# Interface edits in a minibinder designed against ribonuclease H

The target was ribonuclease H from Thalassospira, an enzyme that cleaves the RNA strand of RNA–DNA hybrids. Its site combined a helical surface of tryptophans and polar residues with neighbouring loops.

Target sequence: MLTENQPVTIHTGAACRGNPGPGGWSAILRKGAREKIITGFESITTNQRMELTAAISGLKALKRPTHVVIITDSKSLADGITQWIETWQRNDWQNSSGNPVANTDLWKSLMVLNQTHQTLWEWVSARSGDTENNRADRHARQALLKNIR

Starting minibinder, 69 residues: QDIDFKIVKVNDKDDENTYFLTVKTKDGEIKSAMLDGNYLELPDGKVYSLSSIGYTFEEVKELYEKSKQ

Predicted complex (target, then binder):
């Protein structure tokens, strides 16, 4: 069977005012000419949690196992899912000090989604001028700003 | 003793004592690292004391705060 070979792309964005503080997130899903933008807000959160939530929410929007490229300007998100997951699992989600890895609840959710889909993770510098990364950042900031008072 | 890491960037703060870092080795290799208190861990599981690489926890905290400006 020949299906469309274009992967879905997901650009993630996050913004947080304080750490902890109110935060917004975004995921922009694209396949060919089609696009879907998802955003959200949490009143007390961190930037790391918003980065994770953006990726999780974007992947959850896929109805079936999908070939997907996730593009993020968060080095910790990209490194976490591609380099740290195995070590965390091996150590029962504890760091070398014996403390729980922060945001383990979200990392576990992301790991399951990452295993469900055929994923490729790409890091881009926030300064790269990547148009879709800039759009994702703007949507995350807008979600944050329209919801804080 | 011969461990020579430079902190290139403090990428994220996970909680009061935990940071994601980018470090550079003497050979120029860029690596992900996690700091928890006085201990720095690499993804392969190797652990170093922060002082053995020439930093204090307070210096890392200051670098993070400075990067936010």
């Amino acid at each position: 069977m020949l299906t469309e070979n274009q992967p879905v792309t997901i650009h993630t964005g996050a913004a947080c005012r304080g750490n902890p503080g109110p935060g917004g997130w975004s995921a922009i899903l694209r396949k060919g000419a089609r696009e879907k933008i998802i955003t959200g807000f949490e009143s007390i959160t961190t930037n790391q949690r918003m980065e994770l939530t953006a990726a999780i929410s974007g992947l959850k929007a896929l109805k079936r196992p999908t070939h997907v490229v996730i593009i993020t300007d968060s080095k910790s998100l990209a490194d976490g899912i591609t380099q740290w997951i195995e070590t965390w699992q091996r150590n029962d989600w504890q760091n070398s000090s014996g403390n729980p890895v922060a945001n383990t609840d979200l990392w576990k959710s992301l790991m399951v989604l990452n295993q469900t889909h055929q994923t490729l993770w790409e890091w881009v510098s926030a300064r790269s001028g990547d148009t879709e990364n800039n759009r994702a950042d703007r949507h995350a900031r807008q979600a944050l700003l329209k919801n804080i008072r | 003793q011969d461990i020579d890491f430079k902190i290139v960037k403090v990428n994220d703060k996970d909680d009061e004592n935990t940071y994601f870092l980018t470090v550079k080795t003497k050979d120029g290799e860029i690596k992900s690292a996690m700091l928890d208190g006085n201990y720095l861990e690499l993804p392969d599981g190797k652990v170093y004391s922060l002082s053995s690489i020439g930093y204090t926890f307070e210096e890392v905290k200051e670098l993070y705060e400075k990067s936010k400006q």

All structures and outcomes came from computational prediction; none was measured experimentally. Each mutant was built on and compared with the best design so far, called the template.

## 1. D12N/M34Y/E41Q

In the starting binder, Asp12 hydrogen-bonded to target Ser76, Met34 lay against target Trp84 and Trp88, and Glu41 touched Trp84 and bonded to the target's Ser96 backbone. Predicted affinity was lower, and the template stayed. The mutant could not be placed reliably, leaving the cause unresolved.

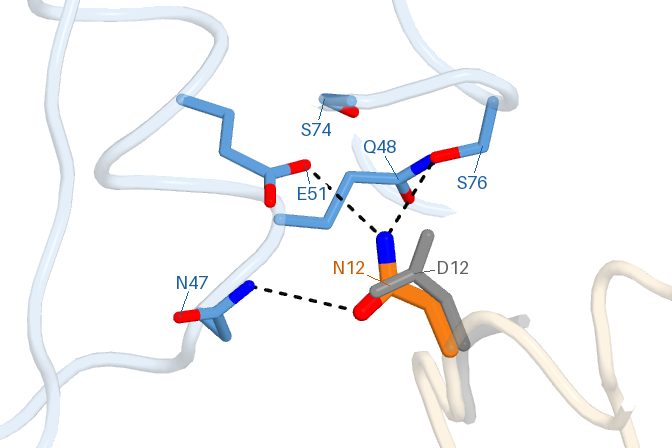
D12N near target Asn47, Gln48 and Ser76, with the old side chain gray, the new one orange and target residues blue. Dashes in these pictures mark polar contacts in a single prediction; a bond that most other predictions lack is treated as absent in the text.

## 2. D36S

Asp36, on the binder's third strand, hydrogen-bonded to Asn95 and Asn99 in a target loop and touched Ser97. The mutant was expected to be a much stronger binder and became the template. Ser36 rested against Asn95 and bonded through its backbone to Ser97, while binder Glu41 lost its bond to the target's Ser96 backbone. This loop may prefer a small, neutral neighbour to a carboxylate, which is costly to strip of water.

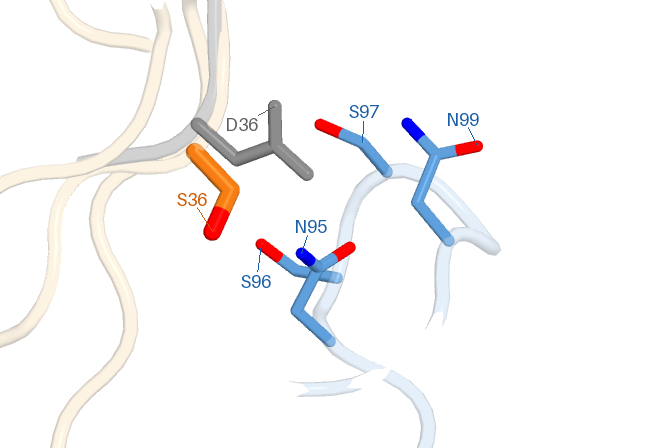
D36S beside target Asn95, Ser96, Ser97 and Asn99.

## 3. S32F

Binder Ser32, also on the third strand, hydrogen-bonded to target Asp79 and Trp84. With phenylalanine, predicted affinity was far lower, and the edit was dropped. No dependable model of the complex emerged. The ring lacks serine's hydrogen-bonding hydroxyl and probably crowded the target helix.

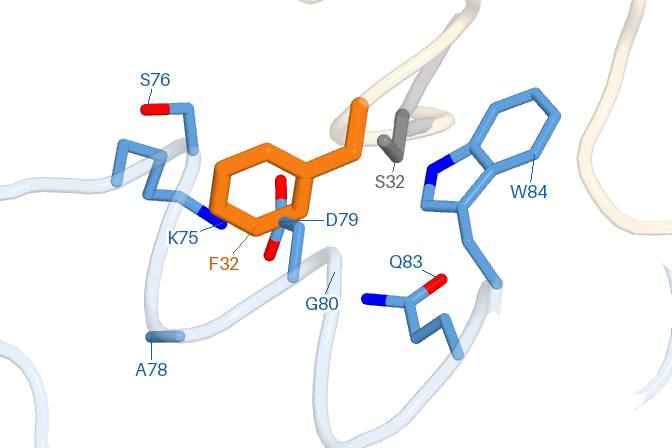
S32F laid onto the template's pose, near target Asp79, Gly80 and Trp84.

## 4. D12E/K13R/S36A

On the binder's first strand, Asp12 bonded to target Ser76 and Lys13 grazed target Asn19; binder Ser36 contacted target Asn95 and Ser97. Predicted affinity was higher, and all three edits were carried forward.

Glu12 now hydrogen-bonded to target Asn47 and lay against Gln48, Arg13 bonded to the Asn19 backbone, and Ala36 kept only the Asn95 contact. Binder Glu41 exchanged packing against target Ser96 for a hydrogen bond. The longer side chains at 12 and 13 may have reached their partners more easily, but this mutant alone could not apportion the credit.

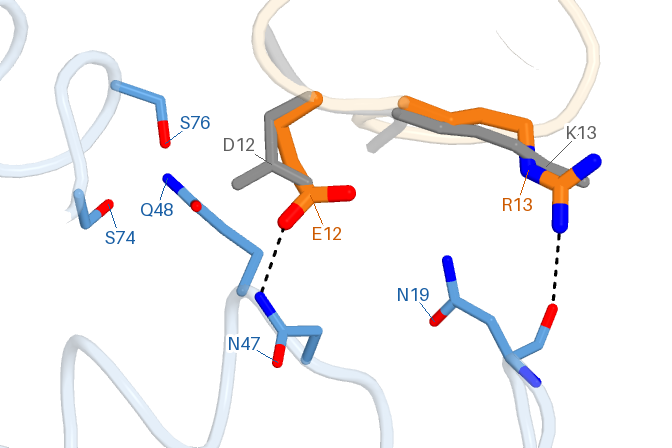
D12E and K13R with target Asn19, Asn47, Gln48 and Ser76.

## 5. N11Y/D14W/V47Y

Binder Asn11 and Asp14, on the first strand, touched target Lys75 and Ala102 respectively, and binder Val47, on the fifth, touched target Ser96. Predicted affinity was essentially unchanged, so the template was retained.

Each new ring kept the old partner, and Trp14 also reached target Gln48, Ser76 and Trp88. Binder Glu12 gained a bond to Ser76 and binder Phe20 met target Lys75 and Asp79, but Phe20 and binder Met34 both left Trp88. The added bulk seemingly redistributed the packing without improving it.

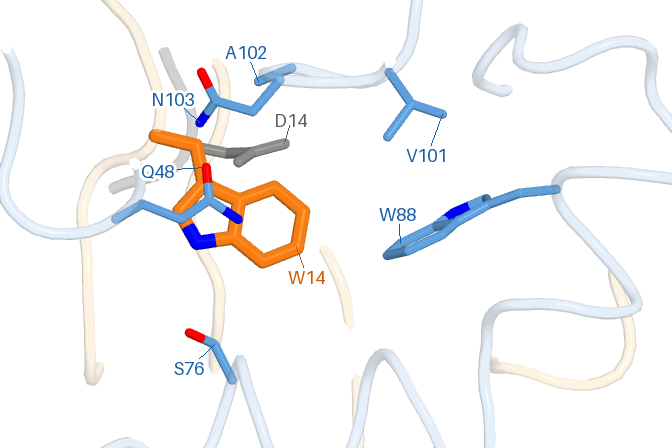
D14W among target Gln48, Ser76, Trp88 and Ala102.

## 6. E12H/D14M/P43I

Binder Glu12 bonded to target Asn47, and Asp14 touched target Ala102. Pro43, in a binder loop, lay against target Gln83 and Trp84, its backbone bonded to Thr87. This mutant was expected to bind far more weakly and was discarded. Its placement was uncertain. Losing the glutamate's bond or the proline's rigidity could have mattered, though neither was isolated here.

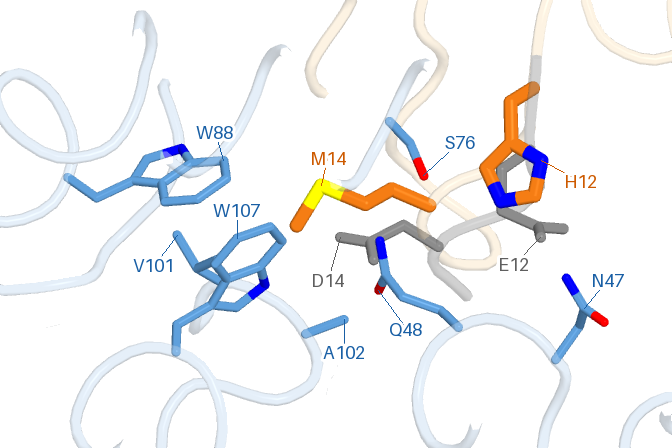
D14M and E12H near target Asn47, Gln48, Trp88 and Ala102.

## 7. A36S

This edit restored serine at binder position 36, where alanine touched target Asn95. Predicted affinity fell sharply, and alanine stayed. Ser36 regained the backbone bond to target Ser97, while binder Glu41 traded a hydrogen bond to target Ser96 for packing. That trade, or the cost of partly burying a hydroxyl, may explain the loss. The reversal suggested that S36A had contributed to the gain in mutant 4.

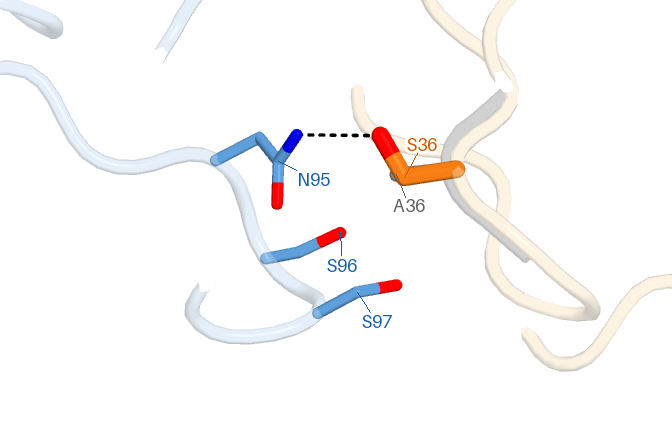
A36S beside target Asn95, Ser96 and Ser97.

## 8. A36W

Binder Ala36, resting against target Asn95, was changed to tryptophan. A much weaker binder was predicted, and the edit was not kept. The complex could not be modelled with confidence, but an indole ring probably exceeded the space beside the target loop.

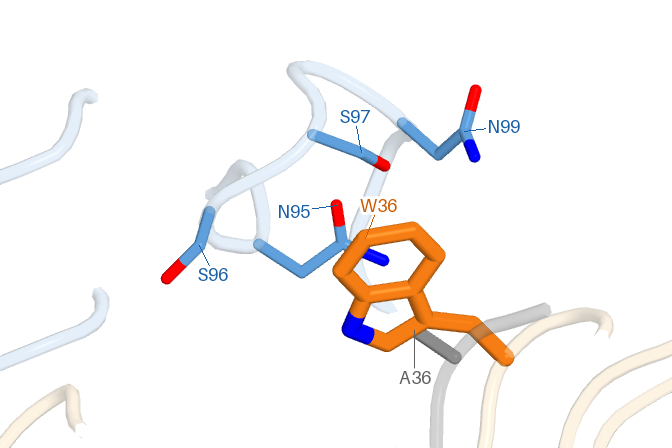
A36W with target Asn95, Ser96, Ser97 and Asn99.

## 9. E41D/P43M/V47I

Glu41, on the binder's fourth strand, touched target Trp84 and bonded to both backbone and side chain of target Ser96. Binder Pro43 contacted target Gln83, Trp84 and Thr87, and binder Val47 touched Ser96. Predicted affinity was much lower, leaving the template in place. No reliable arrangement was found. Aspartate may have been too short, or methionine may have loosened the binder loop; the effects could not be separated.

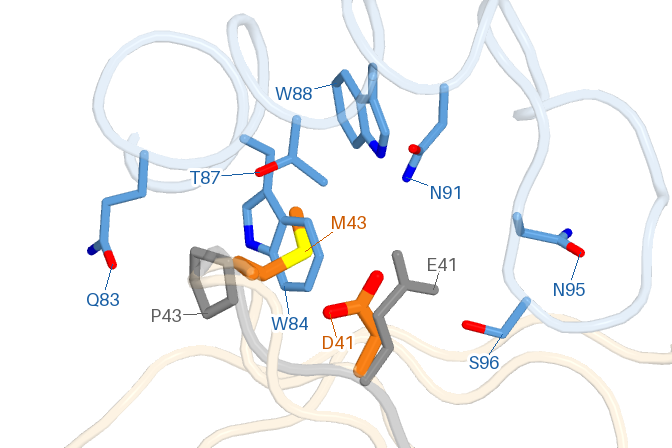
E41D and P43M laid onto the template's pose, near target Gln83, Trp84, Thr87 and Ser96.

## 10. E41P

Proline replaced binder Glu41, which bridged target Trp84 and Ser96. The mutant was expected to be a far weaker binder and was set aside. Its contacts could not be assigned. Proline cannot reproduce glutamate's hydrogen bonds and, lacking a backbone NH, may also have disturbed the strand.

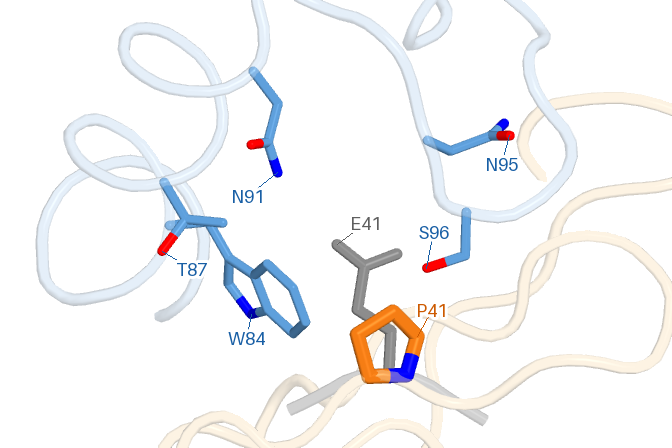
E41P laid onto the template's pose, beside target Trp84, Asn95 and Ser96.

## 11. E12P

Binder Glu12, which bonded to target Asn47 and lay against Gln48, became proline. Predicted affinity dropped steeply, so glutamate remained. Pro12 only brushed target Ser76. Binder Arg13 gained a backbone bond to target Asn19 and binder Asp14 a bond to target Thr46, while binder Met34 left target Trp88. The new bonds apparently could not offset the loss of glutamate's contacts and possible distortion of the strand.

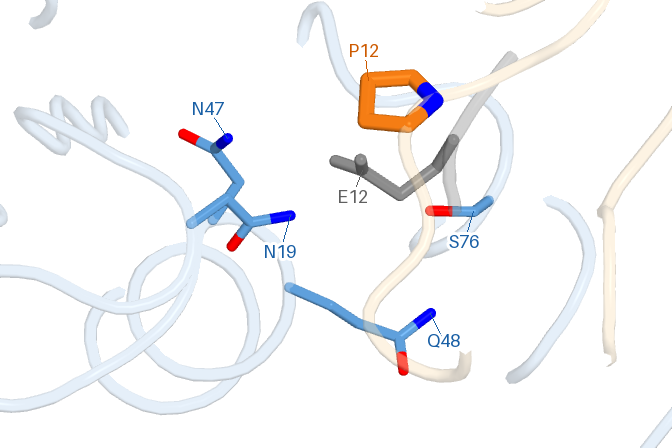
E12P near target Asn19, Asn47, Gln48 and Ser76.

## 12. E41N

Asparagine replaced binder Glu41, which touched target Trp84 and held both backbone and side chain of target Ser96. The edit gave much lower predicted affinity and was dropped. Asn41 still touched Trp84 and bonded to Ser96, though no longer to its backbone, and binder Ala36 gained a backbone bond to target Ser97. Glutamate's extra reach, and perhaps its charge, therefore seemed important.

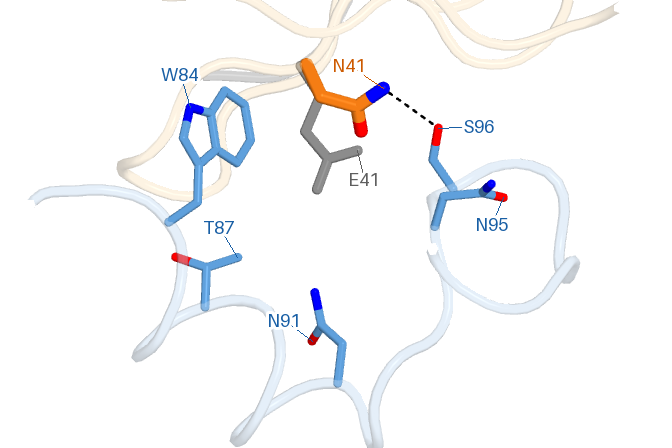
E41N with target Trp84, Asn95 and Ser96.

## 13. A33V/M34Y/D44F

On the binder's third strand, Ala33 grazed target Trp84 and Met34 lay against target Trp84 and Trp88; Asp44, in a binder loop, lightly touched target Thr87 and Arg90. Far weaker binding was predicted, and the template stood. The mutant had no trustworthy placement. Larger side chains may have crowded the tryptophans, but M34Y, also present in mutant 1, was never tested alone.

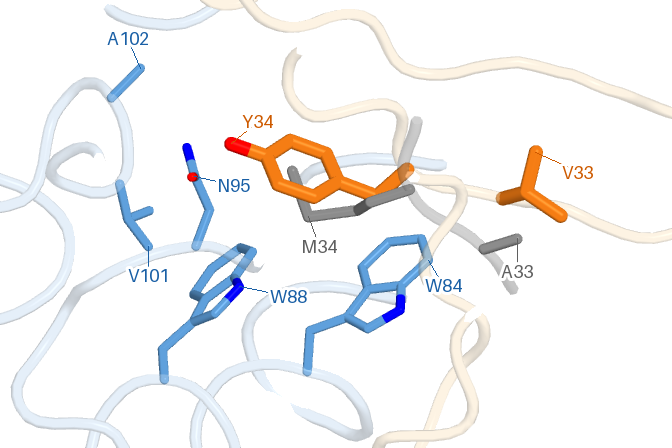
M34Y and A33V near target Trp84, Trp88 and Asn95.

## 14. E12R/E41D/D44H

Binder Glu12 and Glu41 bonded to target Asn47 and Ser96 respectively, while binder Asp44 skimmed target Thr87 and Arg90. Predicted affinity was far lower, and no edit was kept. The binding geometry remained uncertain. Both glutamates had been sensitive to single edits, so replacing either could plausibly account for the loss.

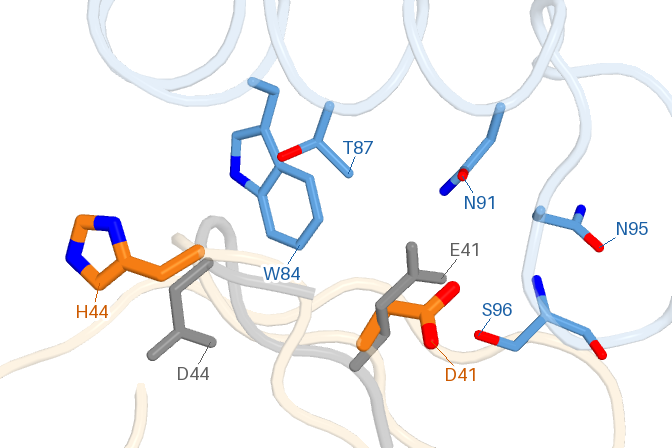
E41D and D44H laid onto the template's pose, near target Trp84, Thr87 and Ser96.

## 15. S32M

Methionine replaced binder Ser32, the hydrogen-bond partner of target Asp79 and Trp84. This mutant was expected to be a much weaker binder, and serine stayed. No convincing complex was obtained. A flexible hydrophobic chain had now fared like the rigid phenylalanine, suggesting a need for small size, a hydroxyl, or both.

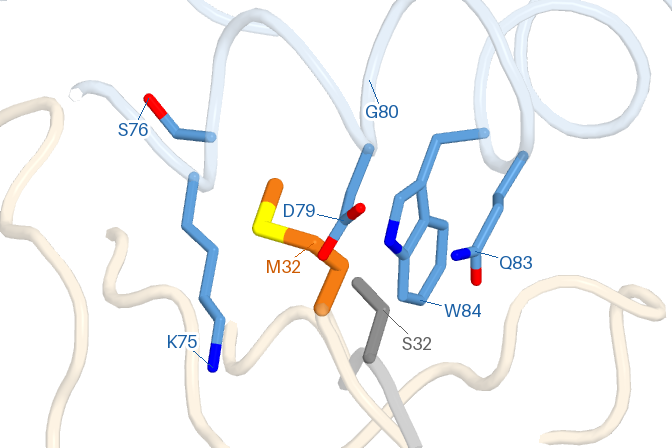
S32M beside target Asp79, Gly80, Gln83 and Trp84.

## 16. D14Q

Binder Asp14, resting against target Ala102, became glutamine. Predicted affinity was higher, and the edit was adopted. Gln14 kept that contact and added a hydrogen bond to target Gln48. Binder Glu12, Phe20 and Ala36 gained contacts with target Ser76, Trp84 and Ser97 respectively, while binder Met34 left target Trp88 and binder Val47 left target Ser96. The longer, neutral amide probably helped by reaching Gln48 with a polar group.

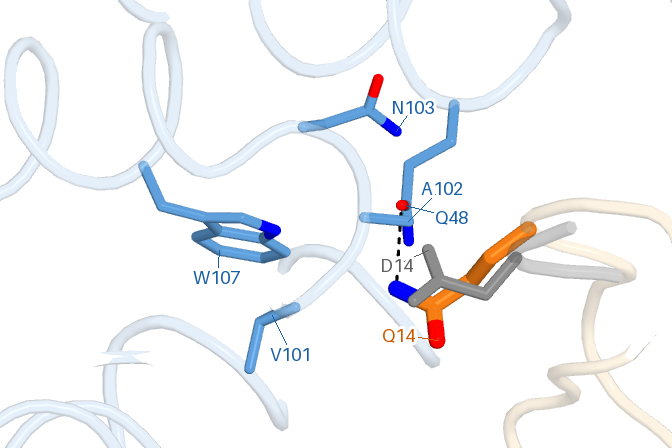
D14Q with target Gln48, Ala102 and Trp107.

## The final design and the target's preferences

Mutant 16, carrying D12E/K13R/D14Q/D36A relative to the start, was the best design. It had a confidently modelled interface and was expected to be a far stronger binder than the starting design.

Final sequence: QDIDFKIVKVNERQDENTYFLTVKTKDGEIKSAMLAGNYLELPDGKVYSLSSIGYTFEEVKELYEKSKQ

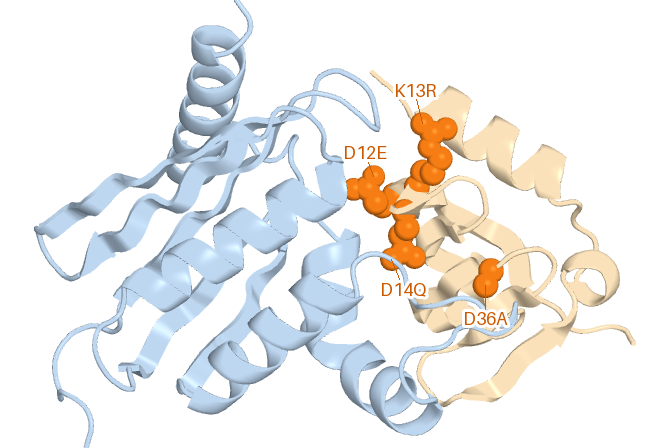
The final complex, with the target pale blue, the binder pale orange and side chains that differ from the start as orange spheres.

Along the binder's first strand, the predictions favored long polar side chains: Glu12 bonding to target Asn47, and Gln14 to target Gln48. Binder Arg13 reached the target's Asn19 backbone, although its contribution was never isolated. Opposite target Asp79 and Trp84, they favored a small hydrogen-bonding serine at binder position 32. Binder Phe20, Met34 and Pro43 supplied nonpolar packing around Trp84, but none was edited alone.

Against the target loop from Asn95 to Ser97, the predictions favored a small, nonpolar alanine at binder position 36 and a glutamate at 41, long enough to engage both backbone and side chain of Ser96. They disfavored bulk at binder positions 32 and 36, aspartate or serine at 36, proline at 12 or 41, and a shorter side chain at 41. Aromatic rings added together at 11, 14 and 47 brought no predicted benefit.